# Antibody Fv substitutions against a Paraburkholderia lacunae cytoplasmic protein

The target is a cytoplasmic protein from Paraburkholderia lacunae: MIEDRDLALEVSNRMLKINASIDDSIIFVQQHCSVEEIERFKMAMGEVMYKVFEEALIPIYKKHPDLVPKGQRVSGIND

The starting Fv, numbered sequentially along each chain: VH: QVQLQQSGPGLVKPSQTLSLTCGISGDSKSSIDSAWNWLRQSPSRGLEWLGRTEYLNGWLNDYAVSMKSRITINPDTSRNQFSLQLNSVTPEDTAVYYCARNSSRGGFFFGYSHAVWGRGTLVTVSS VL: QSVLTQPPSASGTPGQRVTISCSGSSSIKGLLRVNWYQQVPGKPPKLLIYYAYLHASGVSDRFSGSKSGTSASLAISGLQSEDEADYYCEAFDRDLGASVFGGGTKLTVL

The two are predicted to dock like this:
Amino acid sequence: MIEDRDLALEVSNRMLKINASIDDSIIFVQQHCSVEEIERFKMAMGEVMYKVFEEALIPIYKKHPDLVPKGQRVSGIND
Amino acid sequence: QVQLQQSGPGLVKPSQTLSLTCGISGDSKSSIDSAWNWLRQSPSRGLEWLGRTEYLNGWLNDYAVSMKSRITINPDTSRNQFSLQLNSVTPEDTAVYYCARNSSRGGFFFGYSHAVWGRGTLVTVSS
Amino acid sequence: QSVLTQPPSASGTPGQRVTISCSGSSSIKGLLRVNWYQQVPGKPPKLLIYYAYLHASGVSDRFSGSKSGTSASLAISGLQSEDEADYYCEAFDRDLGASVFGGGTKLTVL
């Protein structure tokens, strides 16, 4: 994905922050919205977060396996 | 380490209600970050997910479409357990029943996987 | 009707690499987040791989997952006799709003 390791590190951190912000929004919806709204939003945003992982993070980690967060094992990368 | 202890009768007559309980023990935090599932397994149908209960802004239950008319899952936080009731059983409901815990949050994203399982309870539906 | 299709059986000899496939119907599209479970006879399923790629805690590096389109694979390298078990894939079916399981693959270690 990204050849330069320092740039790859910065981009991966930005992607993790995006997913953290999406998760914060799920928590907000869980606290304030109807059961039906929570269910729909949570499932939809879960798909978005997974797509960030699969399309952005996985390619970065394939090129730079040392960037995988500590304590995580990803098949074919840092296993 | 979260552990799940299943209890309930192993024999149920047709047309009656199957009732099982899953006790939760160990050093788990609250149920706030977890979802609690019932599944079953039979030789003819394999593994089937039956339903889930999860605390969000209140308890949210999700049931398999094929089960919605007959199934109830009830959390009991005072006893740290959750139950399964399956109404109007037939011999087709004979299976090993499992309770299982999801982790509702992974390090990268939200999703469901069944990380902790009870030992299973064989329930036979027979006259 | 959503279906996850697995080969009913697979086999290998100790030390070999074995791959078990899991294919989804068109109703399990796009974001196939496949979980893999091992089941030894008489025991409950044990989570090996979740969300196609991630290792469950304590699972050997000999197990790995991969995904392409609506198909996912579990690979077992350095095959050992204790790997003889049933293996199940699981995915979320958006049309049913529920998790569905494959029919399972019986792995025999020769």

All structures and binding effects here are computed predictions, not measurements.

## VL A52S + G97L

VL Ala52, in CDR-L2, only grazes target Tyr50, and VL Gly97, in CDR-L3, has no lasting contact. Carrying both substitutions, the binder is predicted to interact more strongly than the starting design and becomes the incumbent. Ser52 hydrogen-bonds to target Tyr50, while Leu97 stays clear of the target. The added hydroxyl is a plausible cause, though neither substitution is tested alone.

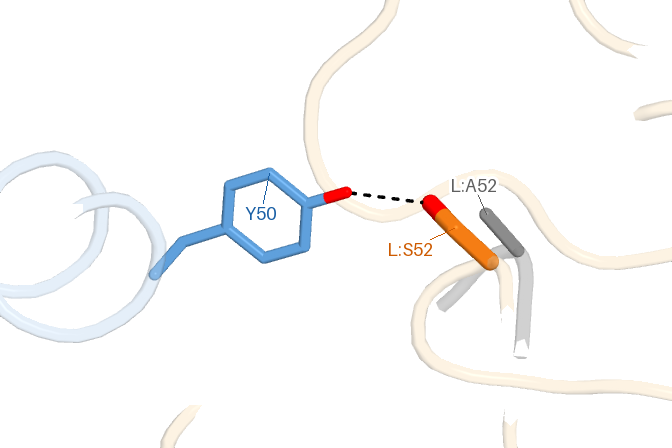
VL A52S beside target Tyr50, with the old side chain gray, the new one orange and target residues blue. Only one of the repeated predictions is pictured each time, with dashes for its possible hydrogen bonds; the text follows the consensus of the predictions, so the two can differ.

## VL Y53L

VL Tyr53, in CDR-L2, packs against target Phe53, Glu54 and Ile58, hydrogen-bonds to Glu54, and binds Ser75 through its backbone. The modeled interface after Y53L is less stable, so Tyr53 stays. Leucine retains the Ile58 and Ser75 contacts but loses Phe53 and Glu54, suggesting that a greasy side chain cannot replace a ring tipped with a hydroxyl.

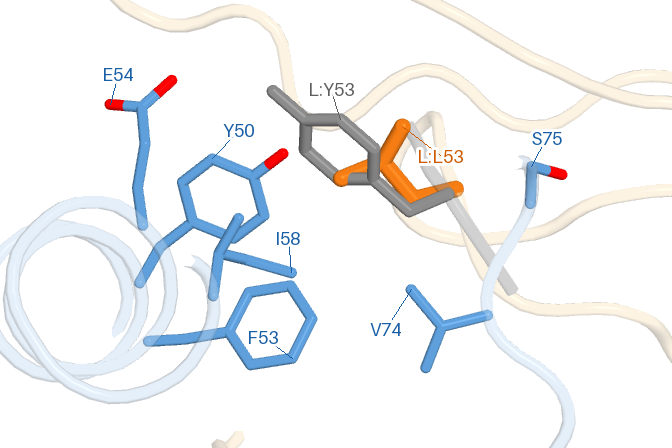
VL Y53L with target Phe53, Glu54, Ile58 and Ser75.

## VL Y53G

This candidate removes the same tyrosine's side chain, which lies against the target helix. When Y53G is modeled, the complex is destabilized, and the incumbent stands. Only the backbone bonds to target Ser75 survive, and they apparently cannot make up for the missing side chain.

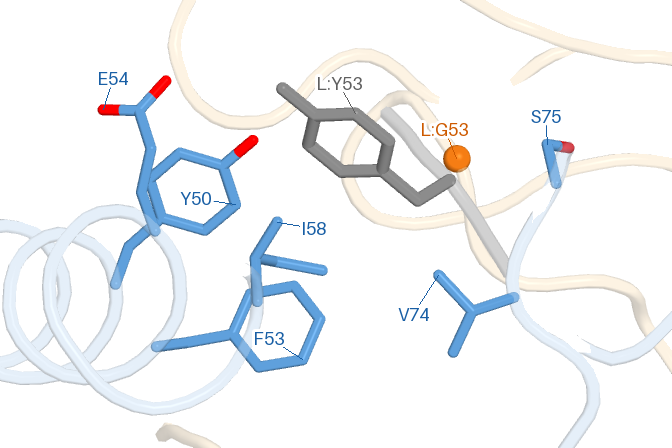
VL Y53G with target Phe53, Glu54, Ile58 and Ser75.

## VH F109L

VH Phe109, in CDR-H3, rests on target Phe53 and Gln72. The binder bearing F109L is expected to stick about as well as the incumbent, which is retained. Leu109 has no persistent contact, so the ring's packing seems dispensable here.

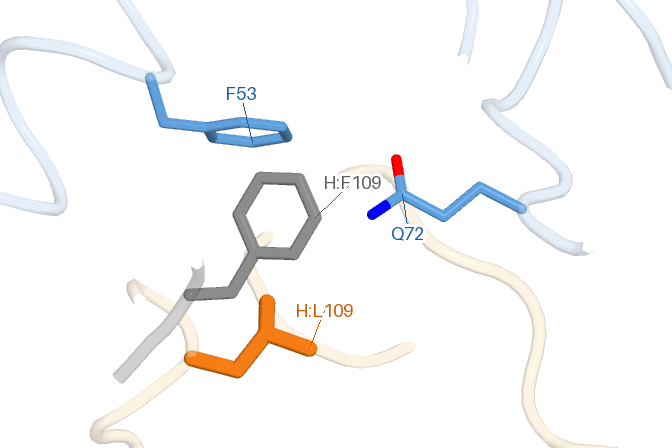
VH F109L with target Phe53 and Gln72.

## VH R105S + G107Y

In CDR-H3, VH Arg105 forms a salt bridge with target Asp23 and packs against Ile27. VH Gly107 brushes target Asn19, Ala20, Asp23 and Met49. Relative to the incumbent, the pair weakens the predicted interaction and is dropped. Ser105 loses contact, and Tyr107 merely skims target Leu16 and Pro69. Either the missing charge or the replacement of a flexible glycine could be responsible.

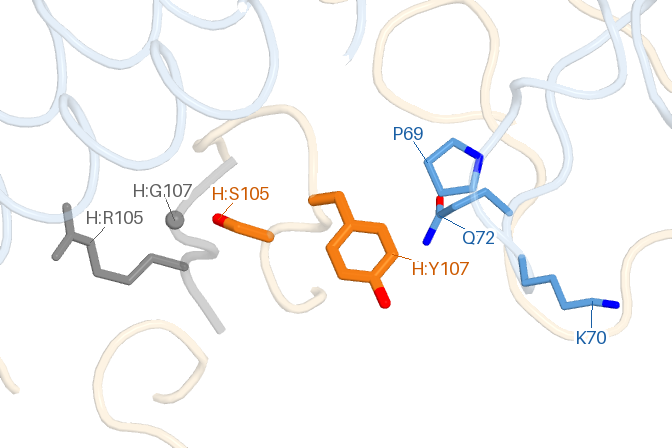
VH R105S + G107Y with target Pro69, Lys70 and Gln72, the old binder overlaid on the new pose.

## VH F108V

VH Phe108, also in CDR-H3, packs against target Leu16 and makes a backbone hydrogen bond to Asn19. Carrying F108V, the binder forms a stronger computed interaction and becomes the incumbent. Val108 instead sits against target Met49, a suitable hydrophobic partner. Other heavy-chain contacts disappear, however, so the contacts do not fully explain the gain.

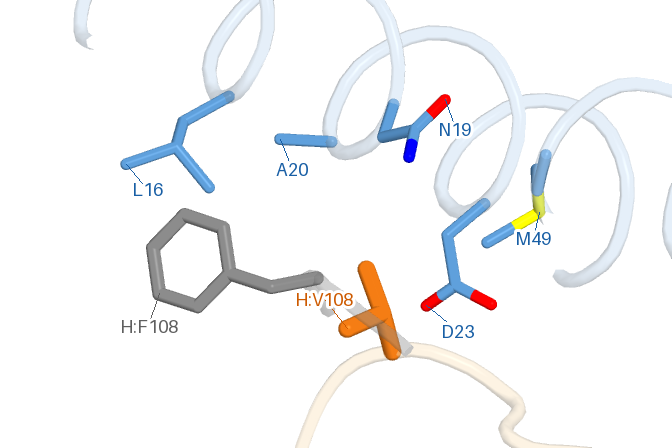
VH F108V with target Leu16, Asn19 and Met49.

## VH F109L + VL Y53A

VH Phe109 now packs against target Lys42 and makes a backbone hydrogen bond to Asp23, while VL Tyr53 still engages target Phe53, Glu54, Ile58 and Ser75. The predicted interface after both substitutions is far less stable, and neither is kept. Leu109 touches target Met49, and Ala53 keeps only the Ser75 backbone bonds. Losing the tyrosine is the likelier cause, although F109L was neutral only in an earlier background.

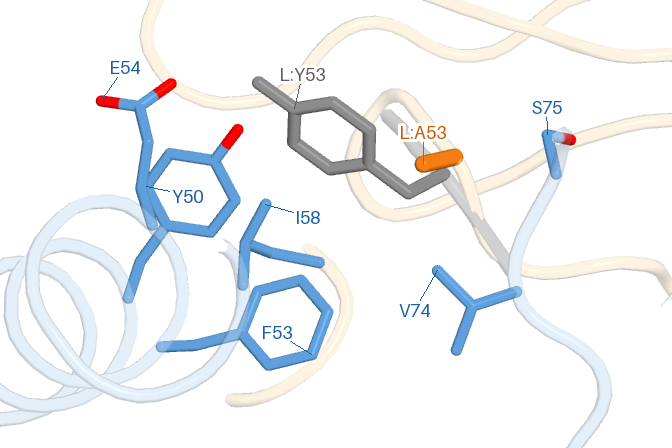
VL Y53A with target Phe53, Glu54, Ile58 and Ser75.

## VL R33P

VL Arg33, in CDR-L1, lies against target Tyr50. When R33P is modeled, the complex is stabilized, giving a new incumbent. Pro33 packs against the same tyrosine, so no new partner explains the result. Proline may stiffen the loop while offering the aromatic ring a compact, nonpolar surface.

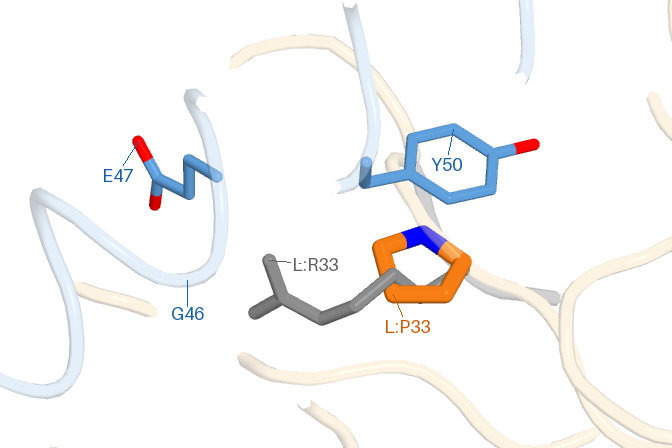
VL R33P with target Gly46, Glu47 and Tyr50.

## VL Y51F

VL Tyr51, in CDR-L2, packs against target Tyr50 and Phe53. The binder bearing Y51F is predicted to stick less well than the incumbent, so tyrosine stays. Phe51 keeps both contacts, while the salt bridge from VH Arg105 to target Asp23 disappears. The hydroxyl may matter indirectly, but the local contacts do not show how.

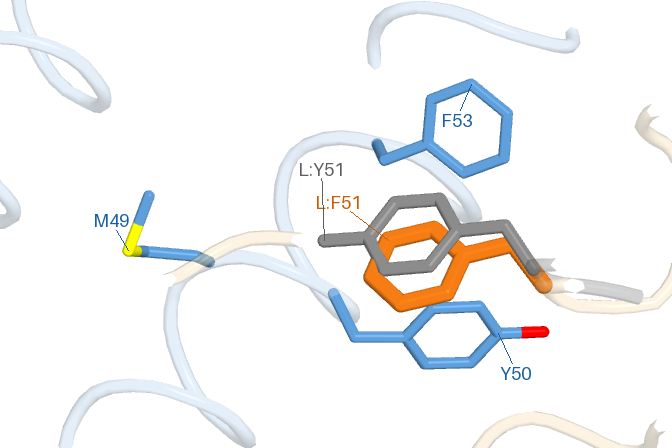
VL Y51F with target Met49, Tyr50 and Phe53.

## VH V108Y

In the current model, VH Val108 only brushes target Asn19 and Met49. Relative to the incumbent, V108Y makes the computed interaction neither stronger nor weaker, and valine remains. Tyr108 grazes target Lys42 and Gly46 instead. Since a large ring does as well here, smaller size alone is unlikely to explain valine's advantage over phenylalanine.

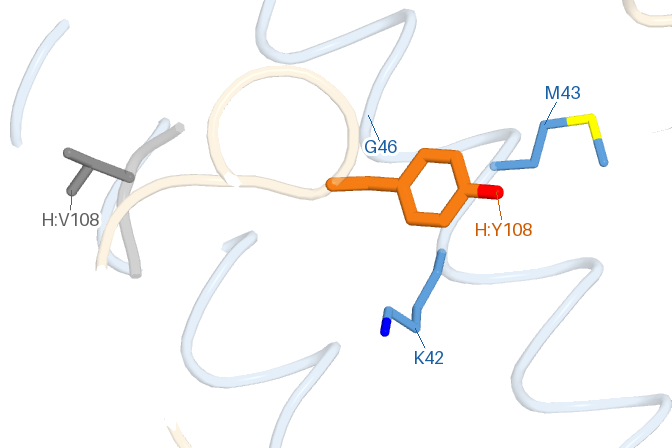
VH V108Y with target Lys42, Met43 and Gly46, the old binder overlaid on the new pose.

## VH L56E + VL L54F

VH Leu56, in CDR-H2, touches target Gln30, and VL Leu54, in CDR-L2, packs against target Phe53 and Val74. Carrying both substitutions, the binder forms a weaker predicted interaction, and the incumbent stands. Yet Glu56 adds a hydrogen bond to target Gln30 and a salt bridge to Lys42, while Phe54 also reaches Gln72. Stripping water from the glutamate or accommodating the ring may cost more than these contacts return.

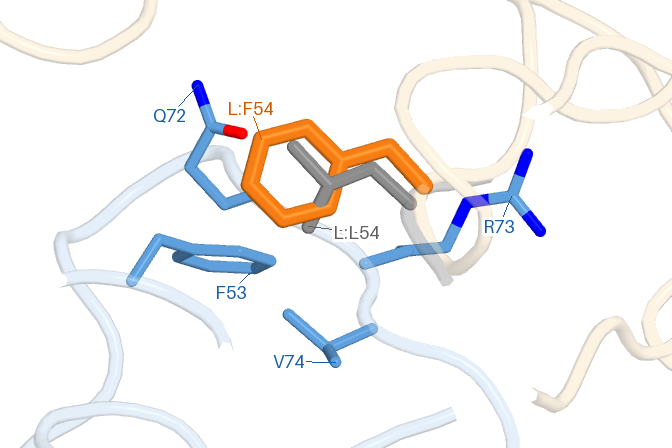
VL L54F with target Phe53, Gln72 and Val74.

## VL H55L

VL His55, in CDR-L2, hydrogen-bonds to target Arg73 and Ser75 and packs against both, as well as Asp79. The modeled interface after H55L is more stable, and this candidate becomes the incumbent. Leu55 gives up the side-chain hydrogen bonds and the Asp79 contact but keeps the other packing and the backbone bond to Arg73.

Nearby, VL Ser64 comes to rest on target Ser75, while VL Asp61 loses both its salt bridge to target Arg73 and its like-charge approach to Asp79. Nonpolar packing and reduced repulsion may outweigh the lost polar bonds.

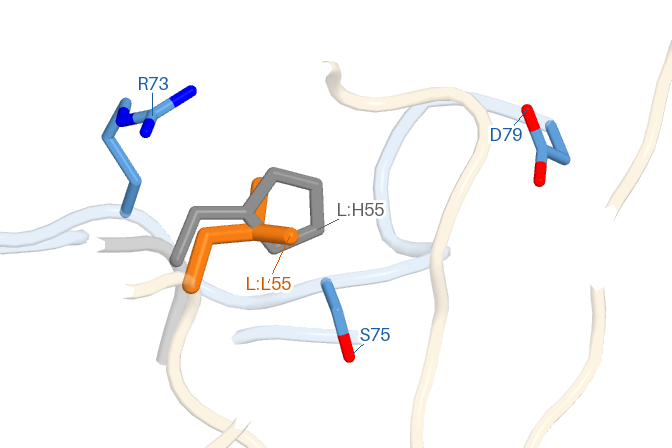
VL H55L with target Arg73, Ser75 and Asp79.

## VH F110Y

VH Phe110, in CDR-H3, has no lasting target contact in the incumbent. When F110Y is modeled, the complex is essentially unaffected, and phenylalanine stays. Tyr110 is equally disengaged, so its hydroxyl presumably finds no target partner.

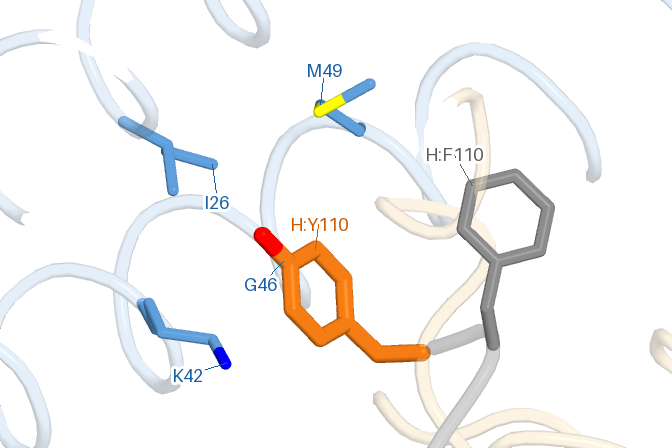
VH F110Y with target Ile26, Lys42, Gly46 and Met49, the old binder overlaid on the new pose.

## VH G111L

Neighboring VH Gly111 also makes no steady contact. The binder bearing G111L is expected to stick about as well as the incumbent and is not adopted. Leu111 does not engage the target either, which probably explains why the added bulk changes little.

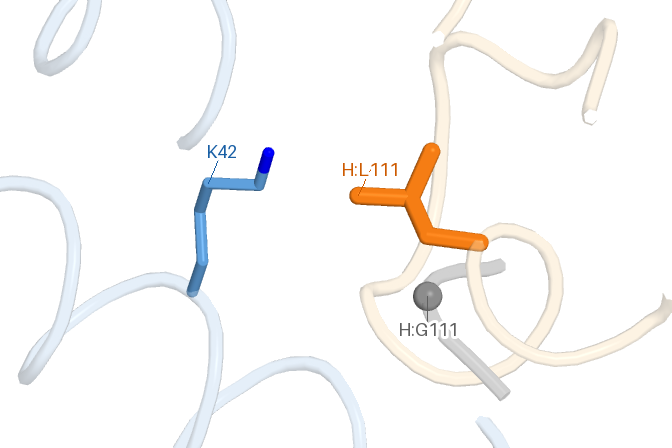
VH G111L with target Lys42.

## VL G30H + Y53S

VL Gly30, in CDR-L1, just grazes target Glu54, which VL Tyr53 engages along with Phe53, Ile58 and Ser75. Relative to the incumbent, the pair makes the predicted interaction far weaker and is dropped. His30 has no persistent contact, Ser53 keeps only the Ser75 backbone bonds, and VL Leu31 leaves target Lys51. Serine's hydroxyl probably cannot reach Glu54, though G30H may share the blame.

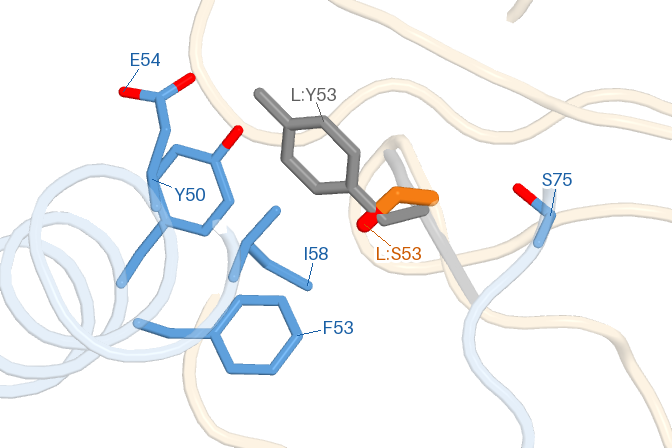
VL Y53S with target Phe53, Glu54, Ile58 and Ser75.

## VL L31Y + L54W

VL Leu31, in CDR-L1, packs against target Lys51, and VL Leu54 against target Phe53, Gln72 and Val74. Carrying both substitutions, the binder forms a far weaker computed interaction, so the leucines stay. Tyr31 adds target Glu47 and Trp54 keeps leucine's partners, but VL Tyr51 loses target Tyr50 and Phe53, which VH Phe110 now touches. The larger rings may displace Tyr51, although their effects cannot be separated.

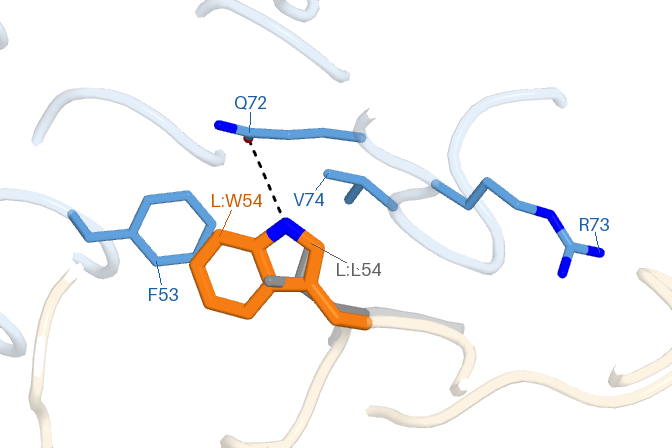
VL L54W with target Phe53, Gln72 and Val74.

## What this target wants from a binder

The best design carries VH F108V and VL R33P + A52S + H55L + G97L. It is predicted to bind far better than the start, with a confidently modeled interface.

Its sequence is: VH: QVQLQQSGPGLVKPSQTLSLTCGISGDSKSSIDSAWNWLRQSPSRGLEWLGRTEYLNGWLNDYAVSMKSRITINPDTSRNQFSLQLNSVTPEDTAVYYCARNSSRGGVFFGYSHAVWGRGTLVTVSS VL: QSVLTQPPSASGTPGQRVTISCSGSSSIKGLLPVNWYQQVPGKPPKLLIYYSYLLASGVSDRFSGSKSGTSASLAISGLQSEDEADYYCEAFDRDLLASVFGGGTKLTVL

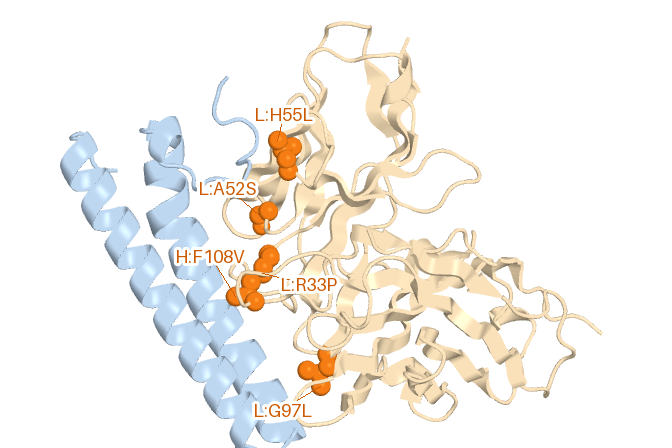
The final complex, with the target pale blue, the binder pale orange and side chains differing from the start as orange spheres.

The predictions favor an interface centered on CDR-L2. VL position 53 needs tyrosine, whose ring covers target Phe53 and Ile58 and whose hydroxyl can bond to Glu54. Around target Tyr50, they favor tyrosine at VL 51, compact proline at VL 33 and probably a small hydrogen-bonding serine at VL 52. Leucines at VL 54 and 55 suit the target loop from Gln72 to Ser75, which is also held by backbone hydrogen bonds.

Salt bridges join VL Lys67 to target Glu54, VL Arg94 to target Glu47, and VH Glu54 to target Lys42, though none is tested by substitution. CDR-H3 contacts shift between models, and VH positions 108 to 111 each tolerate some change, with valine or tyrosine favored over phenylalanine at 108.

The predictions argue against shrinking VL Tyr53 or removing the hydroxyl of VL Tyr51. Large rings at VL 31 and 54, glutamate at VH 56, and VH R105S + G107Y also look unfavorable, though all were tested only in pairs. Extra contacts alone do not assure better predicted binding.